# Side-chain changes in a minibinder against a Longimicrobium PrcB C-terminal domain protein

The target was a PrcB C-terminal domain-containing protein from Longimicrobium, and the sequence used may be just one domain of it.

Target sequence: MRTLRVAASAAMLLAAACGDNPSSPPAANKLPAGEVVALTPLTGFSPHYSAFDKPARVVVTSDTIWARIAGELFTQGAARPAIDFSREIVLFAAMGTRSSGGFRIEIERAVRTDGAVVAEVVETSPGGNCISTQALTRPVYAVRMARPDASVSFVERKVVHECS

The binder was a helical miniprotein of 79 residues.

Starting design: MSYEEKLFESFERLLEESAKGRFDPADKALEEIGEILKKMKKEKDYESEREKELVEEMIEAYEKFMYQELRKLLNEFFQ

Here is the predicted structure of the unmutated complex.
């Protein structure tokens, strides 16, 4: 009973499938060609000093999930963006804990192709020549977009920011 | 139905509805997964020490929005 076939279908459709054998990461995924999806960044919270200590990639489609995320993003009593989840969704990313400043996470591009939306998450690390604060940081990023009638998934890109 | 069977059905629904872009049913299935896991922990409904560890890790992943990790743990639990 515990060995069922469901996992294979899910892994192929939801992208983040891990390998079966000695675990190599999946082949690197890139943002495919497609129709540009407009993204609007959310603001009003610290992008560097959040409570999100673990990596996260969330497609936020309801007030229930948003209440939990926003409760940790925004200072108690601060104004929050009003989001109508019947018309919009939020894409949220957390990098997890880092030992210094100079790290950031962003969702700047998304495309629609083959009936699916793919959003590119970019993690930026400071290069060796950068001078960074010696403080724990927990980078986050959030964007709003029109609610699609299609699945939404994330692809990953890592870059190093070289300081001049 | 047992918690394990309910958990499996909710996981199947999450995967199917997410793949079809049906956000409201997928969100409901995800919430059900979280509720079932917490009941399994409260009632100590485990068949082994490994299952206990997996349920506890899945609850943490659920609570911390680590949904990709949660899916990996669910796959392991049902293997």

The site on the target comprised a helix (Thr64, Ile65, Arg68, Ile69), strand residues such as Arg57, Val58 and Val152, and loops carrying Phe52 to Pro55, Thr61, Ser62, Arg147 and Pro148. All structures and binding effects here were computed, and none was measured.

Every change was made in the binder. Each variant was built from the best design so far, called the reference, and compared with it.

## L14Y + D27E + E51D

In the starting binder, Asp27 hydrogen-bonded to target Thr61, Glu51 formed a salt bridge with target Arg2, and Leu14 had no lasting contact. Predicted affinity rose, making this variant the reference.

The binder shifted, and its Glu27 hydrogen-bonded to target Ser62 while lying against target Ile65. Tyr14 and Asp51 made no stable contacts, and binder Glu4 also lost its bridge to Arg2. Glutamate's extra reach may have helped, though the three changes were not separated.

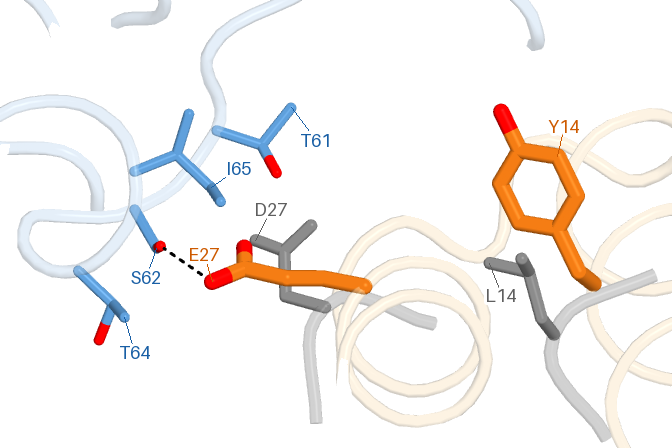
D27E and L14Y with target Thr61, Ser62, Thr64 and Ile65, showing old side chains in gray, new ones in orange and target residues in blue. In every panel, a dashed line is a polar contact in that particular model; the description keeps to bonds found in a majority of the models.

## E63F + F78S + Q79W

Binder Glu63 held target Arg68 through a salt bridge and a backbone hydrogen bond. Phe78 only grazed target Arg5, and Gln79 had no regular partner.

The variant was far inferior by the score and could not be placed reliably. Putting a ring where an acid had faced arginine was a plausible cause, but the tail changes may have contributed.

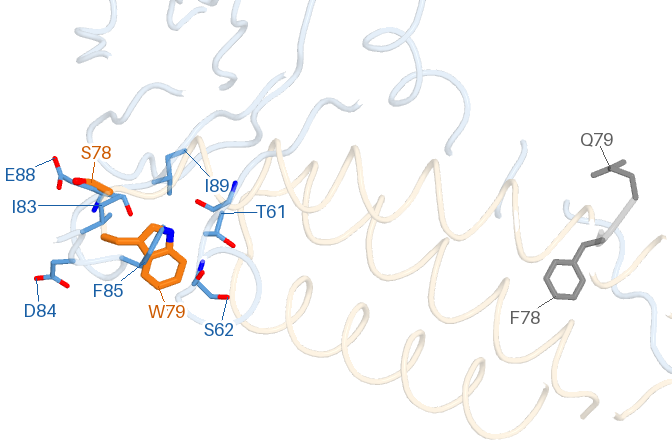
F78S and Q79W, overlaid on the reference pose, with target residues including Val60, Thr61 and Phe85.

## F23W

Binder Phe23 nestled among target Thr61, Arg147, Pro148 and Val152. With tryptophan there, predicted affinity fell sharply.

No dependable binding mode emerged. Since this was the only change, the larger indole was probably a poor fit for the space that phenylalanine filled.

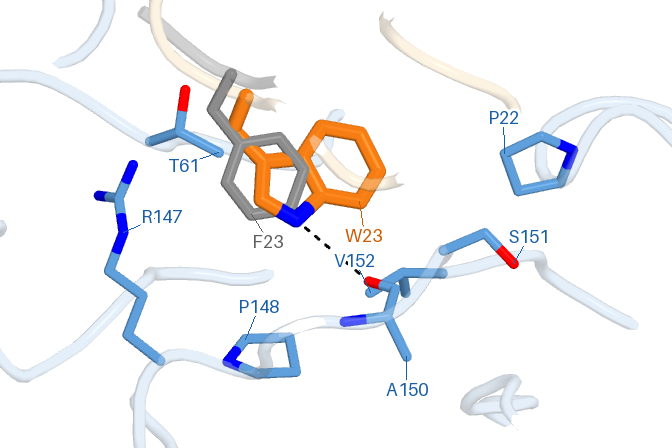
F23W with target Thr61, Arg147, Pro148 and Val152.

## F8Y + D24S + F78H

Binder Asp24 formed a salt bridge with target Arg147, Phe8 had no persistent contact in this reference, and Phe78 brushed target Arg5.

The score put this variant far below the reference, and its placement was uncertain. Serine cannot supply the charge that paired with Arg147, which may have been part of the cost.

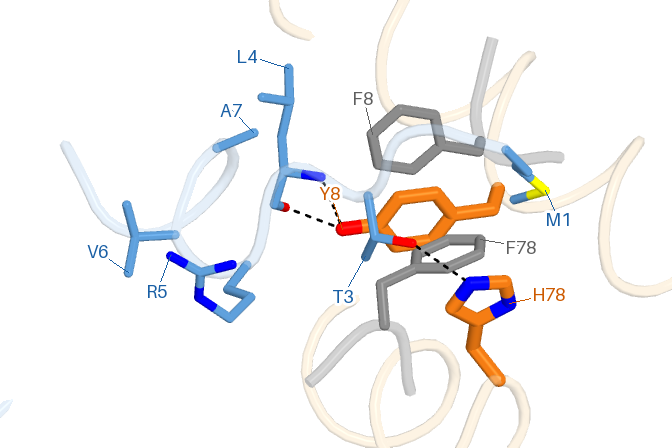
F8Y and F78H with the target's N-terminal residues, including Leu4, Arg5 and Val6.

## D24E + E27D + F77L

The binder's two acids had different partners: Asp24 met target Arg147, and Glu27 met target Ser62 and Ile65. Phe77 had no stable contact.

Predicted affinity dropped steeply, with no convincing complex. Both charges were kept, so side-chain length may have mattered. However, Asp27 had been tolerated in the starting design, and F77L could not be ruled out.

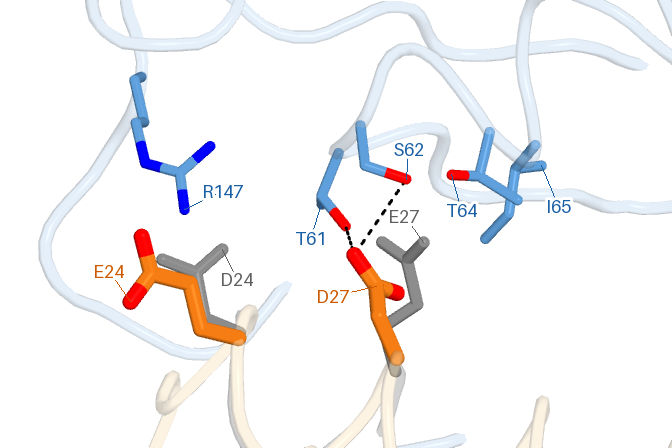
E27D and D24E with target Thr61, Ser62, Ile65 and Arg147.

## E5D + F23K + F77R

Of these binder residues, only Phe23 engaged the target consistently, in its niche by Pro148 and Val152.

This combination proved far inferior by the score and yielded no trustworthy pose. Lysine probably suited the niche badly, since it removed the ring and brought positive charge near target Arg147.

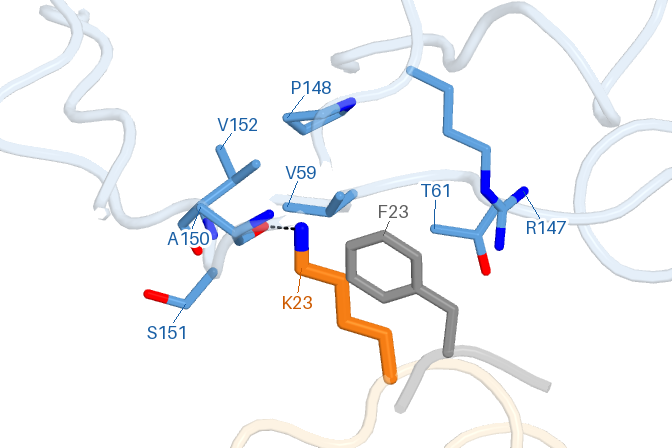
F23K with target Thr61, Arg147, Pro148 and Val152.

## E31Y + M66V + Y67L

In the binder's loop, Met66 rested against target Lys54 and Tyr67 against target Val58. Glu31 just reached target Thr64.

A large fall in predicted affinity followed, and the binding mode was unresolved. The shorter, branched loop residues may have covered their partners less well, though Tyr31 could also have interfered.

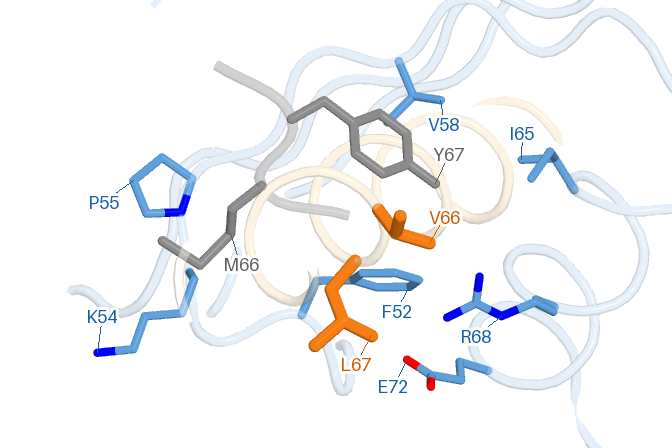
Y67L and M66V, overlaid on the reference pose, with target Phe52, Lys54 and Val58.

## E12L + F23N + K72E

Binder Phe23 lay against target Thr61, Arg147, Pro148 and Val152, while Glu12 and Lys72 lacked regular partners. By the score, the variant was much inferior.

Asn23 hydrogen-bonded to the backbone of target Ala150, and Leu12 and Glu72 stayed unengaged. Binder Asp24 and Glu27 gained hydrogen bonds to target Thr61, while binder Gln68 left target Arg57. The new polar contacts apparently could not replace a buried ring.

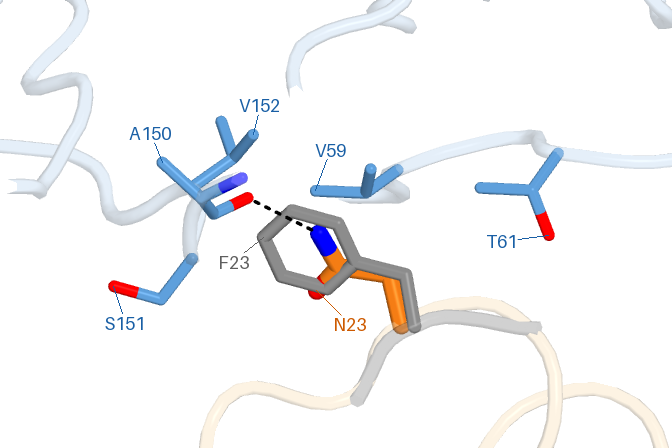
F23N, with the earlier binder overlaid on the new pose, beside target Thr61, Ala150 and Val152.

## E4Q + A19F + K64L

Binder Lys64 formed a salt bridge with target Asp53 and leaned on target Lys54. Glu4 touched target Met1, and Ala19 skimmed target Ser151.

Predicted affinity fell a long way, and the binder had no well-defined position. Leucine could not pair with Asp53, and a bulky Phe19 may have crowded the target, so either could have been responsible.

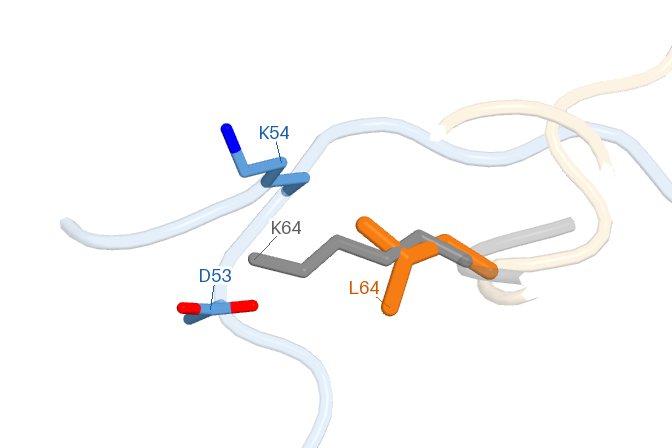
K64L with target Asp53 and Lys54.

## E47L + Y67H + Q68V

Binder Glu47, Tyr67 and Gln68 lay against target Met1, Val58 and Arg57, respectively.

The result was greatly inferior by the score, with no reliable docking. Histidine is a smaller, more polar cover for a valine, and Val68 has less reach than glutamine, so contact with the target strand may have suffered twice.

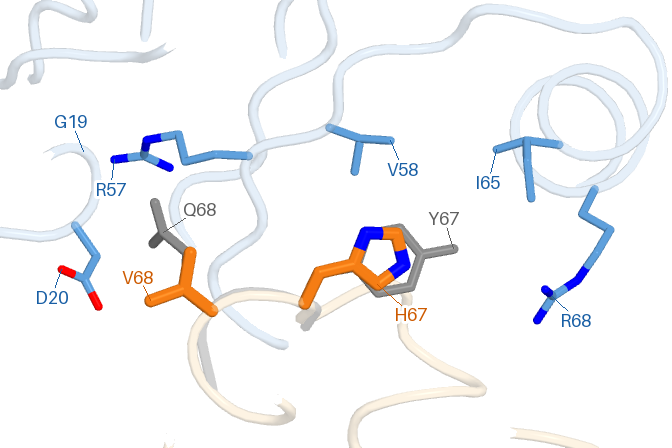
Y67H and Q68V, overlaid on the reference pose, with target Arg57 and Val58.

## E4D + E47K + Y67I

Binder Glu4 and Glu47 both touched target Met1, and Tyr67 covered target Val58.

Again predicted affinity fell heavily, leaving the pose in doubt. Isoleucine is hydrophobic but lacks a flat ring, which may have mattered at Val58. The charge reversal at binder position 47 was another candidate.

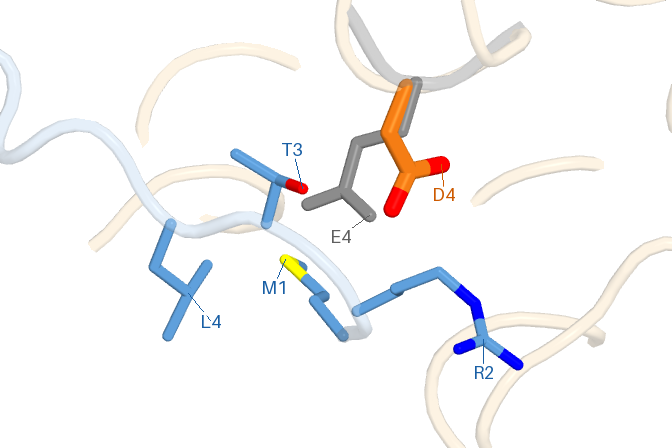
E4D, overlaid on the reference pose, with target Met1 through Leu4.

## D24N + E31M + Q68S

Binder Asp24 paired with target Arg147, Glu31 lightly touched target Thr64, and Gln68 lay along target Arg57.

The variant came out far inferior by the score, without a credible pose. Asparagine kept roughly the shape of aspartate but not its charge, and serine was probably too short for Arg57. Their effects could not be told apart.

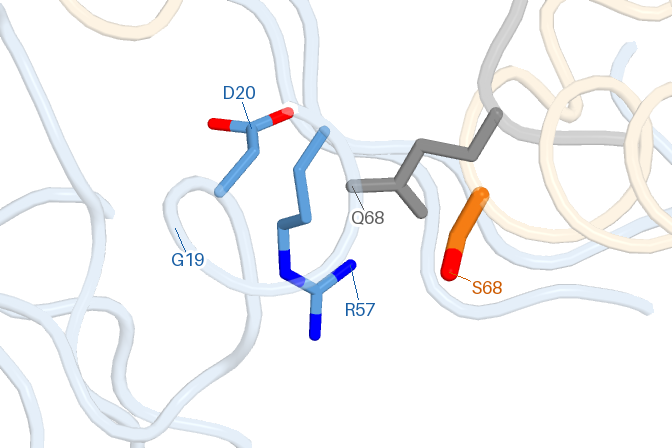
Q68S with target Gly19, Asp20 and Arg57.

## R71P

Arg71, in the binder's fourth helix, had no sustained target contact. This single change raised predicted affinity and gave a new reference.

Pro71 made no lasting contact either, although binder Glu4 regained its salt bridge with target Arg2. Proline may have steadied the backbone just after the binding loop, but the local contacts did not explain the gain.

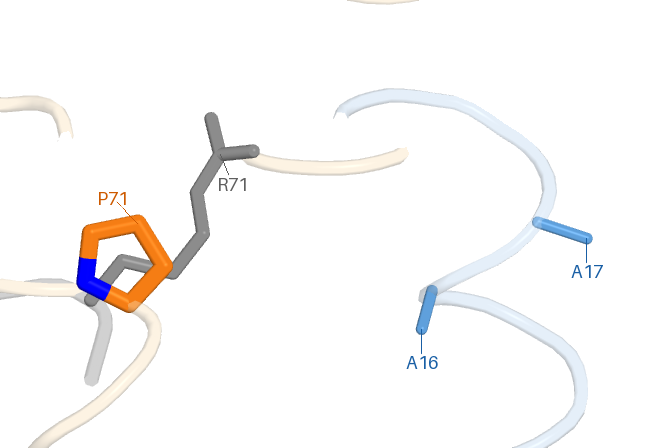
R71P with target Ala16 and Ala17.

## E27L

In the new reference, binder Glu27 hydrogen-bonded to target Thr61 and Ser62 and touched target Ile65. Leucine sent predicted affinity sharply down.

No clear binding mode remained. Leucine offers nonpolar surface but cannot accept hydrogen bonds, which suggested that this position needed a polar tip for the target's loop.

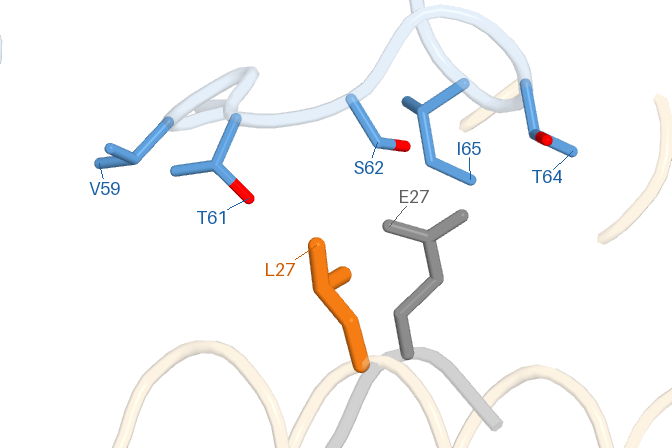
E27L with target Thr61, Ser62 and Ile65.

## E31F + M58A + Y67F

Binder Glu31 grazed target Thr64, Tyr67 lay on target Val58, and Met58 had no stable target contact. The variant was far inferior by the score.

Even so, Phe31 settled against target Thr64 and Ile65, Phe67 kept Val58, and Ala58 remained unengaged. Binder Glu63 lost its bridge to target Arg68, and contacts with the target's N-terminus were rearranged. Trimming Met58 may have loosened the binder's own helical packing.

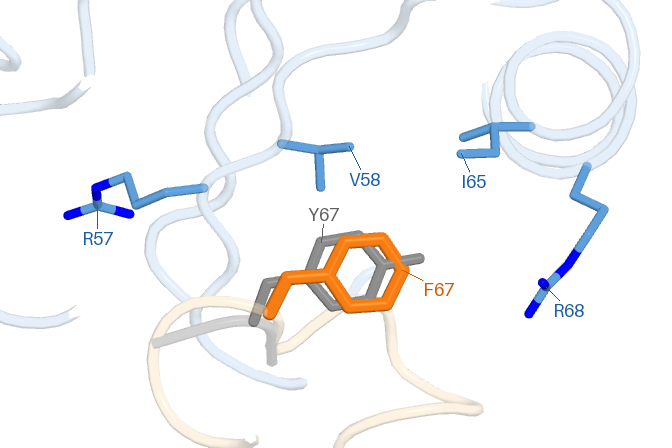
Y67F with target Arg57, Val58, Ile65 and Arg68.

## F8M + F23R + E60I

In this reference, binder Phe8 touched target Ala8 and Met12, Glu60 formed a salt bridge with target Lys54, and Phe23 filled its usual niche.

Predicted affinity declined steeply, and no pose could be trusted. Arg23 would have put a positive charge near target Arg147, and Ile60 could not keep the bridge, so there were at least two plausible causes.

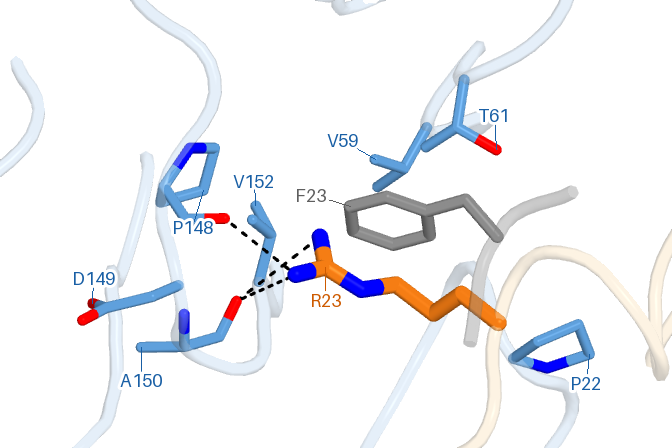
F23R with target Thr61, Pro148, Asp149 and Val152.

## F23Y

This change added just a hydroxyl to the binder ring lying among target Thr61, Arg147, Pro148 and Val152. The score rated it far inferior.

Tyr23 kept Thr61 and Pro148 but lost Arg147 and Val152. Elsewhere, binder Phe77 gained a backbone hydrogen bond to target Arg2, and binder Glu47 left that residue. The niche seemed to have no room or partner for the hydroxyl, forcing the ring to sit differently.

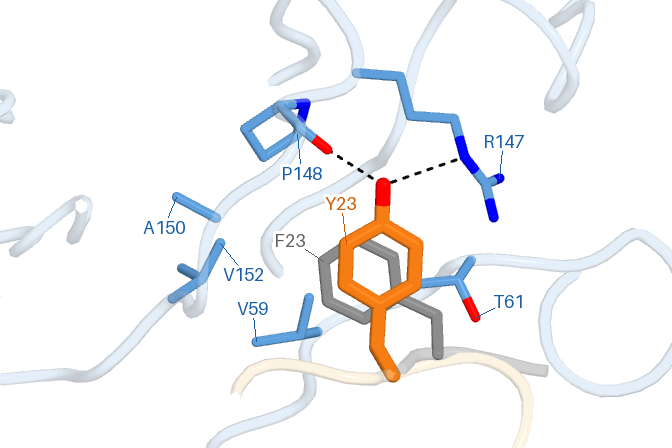
F23Y with target Thr61, Arg147, Pro148 and Val152.

## E31F + E63D + Y67F

Binder Glu31 made only glancing contact with target Thr64, Glu63 had a salt bridge and a backbone hydrogen bond with target Arg68, and Tyr67 covered target Val58. Predicted affinity rose, and the variant became the reference.

Phe31 lay against target Thr64 and Ile65, and Phe67 stayed on Val58. Asp63 kept the backbone bond but not the bridge. The added nonpolar contact at position 31 may have helped, but the same two phenylalanines had fared badly alongside M58A. Keeping Met58, introducing Asp63, or both evidently made the difference.

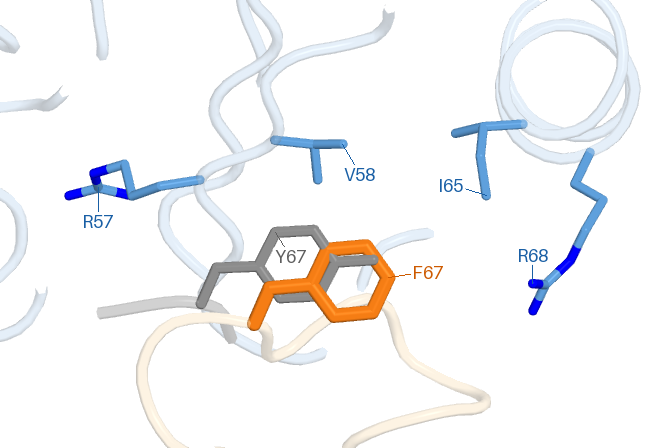
Y67F with target Val58 and the surrounding Arg57, Ile65 and Arg68.

## The resulting design

The best design overall carried L14Y + D27E + E31F + E51D + E63D + Y67F + R71P. It was far superior to the start by the score, and its interface was predicted with confidence.

Final sequence: MSYEEKLFESFERYLEESAKGRFDPAEKALFEIGEILKKMKKEKDYESERDKELVEEMIEAYDKFMFQELPKLLNEFFQ

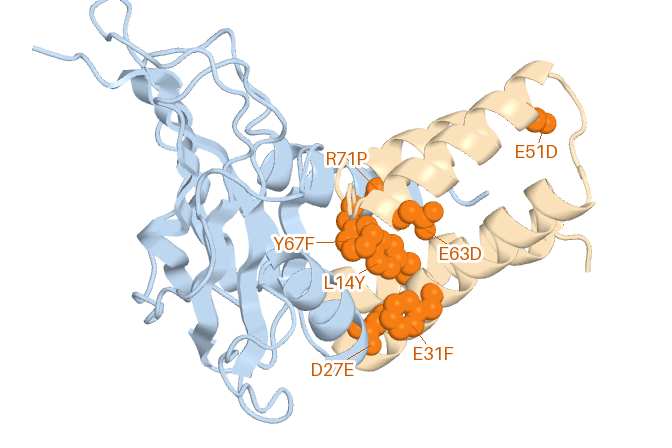
The final complex, with the target in pale blue, the binder in pale orange and side chains differing from the start as orange spheres.

## What this target wants from a binder

The predictions favored two contact patches. On the binder's second helix, the clearest preference was for Phe23 among target Thr61, Arg147, Pro148 and Val152, where even tyrosine or tryptophan alone was costly. Beside it, they favored Asp24 opposite target Arg147, hydrogen-bonding Glu27 at target Ser62 and, more tentatively, Phe31 over target Thr64 and Ile65.

The second patch ran from binder position 63 to 68. The best model had Asp63 in a backbone hydrogen bond with target Arg68, Lys64 paired with target Asp53, Met66 against target Lys54, Phe67 on target Val58 and Gln68 along target Arg57. Binder Phe65, never varied, contacted target Phe52, Val58, Arg68 and Ile69. Just beyond this patch, proline was preferred to arginine at binder position 71.

The firmest things to avoid, by these predictions, were replacing Phe23 and putting leucine at position 27. Variants that altered binder Asp24, Met58, Lys64, Met66 or Gln68, or put leucine, isoleucine or histidine at position 67, also fared poorly, but always in combination with other changes, so those warnings are less certain.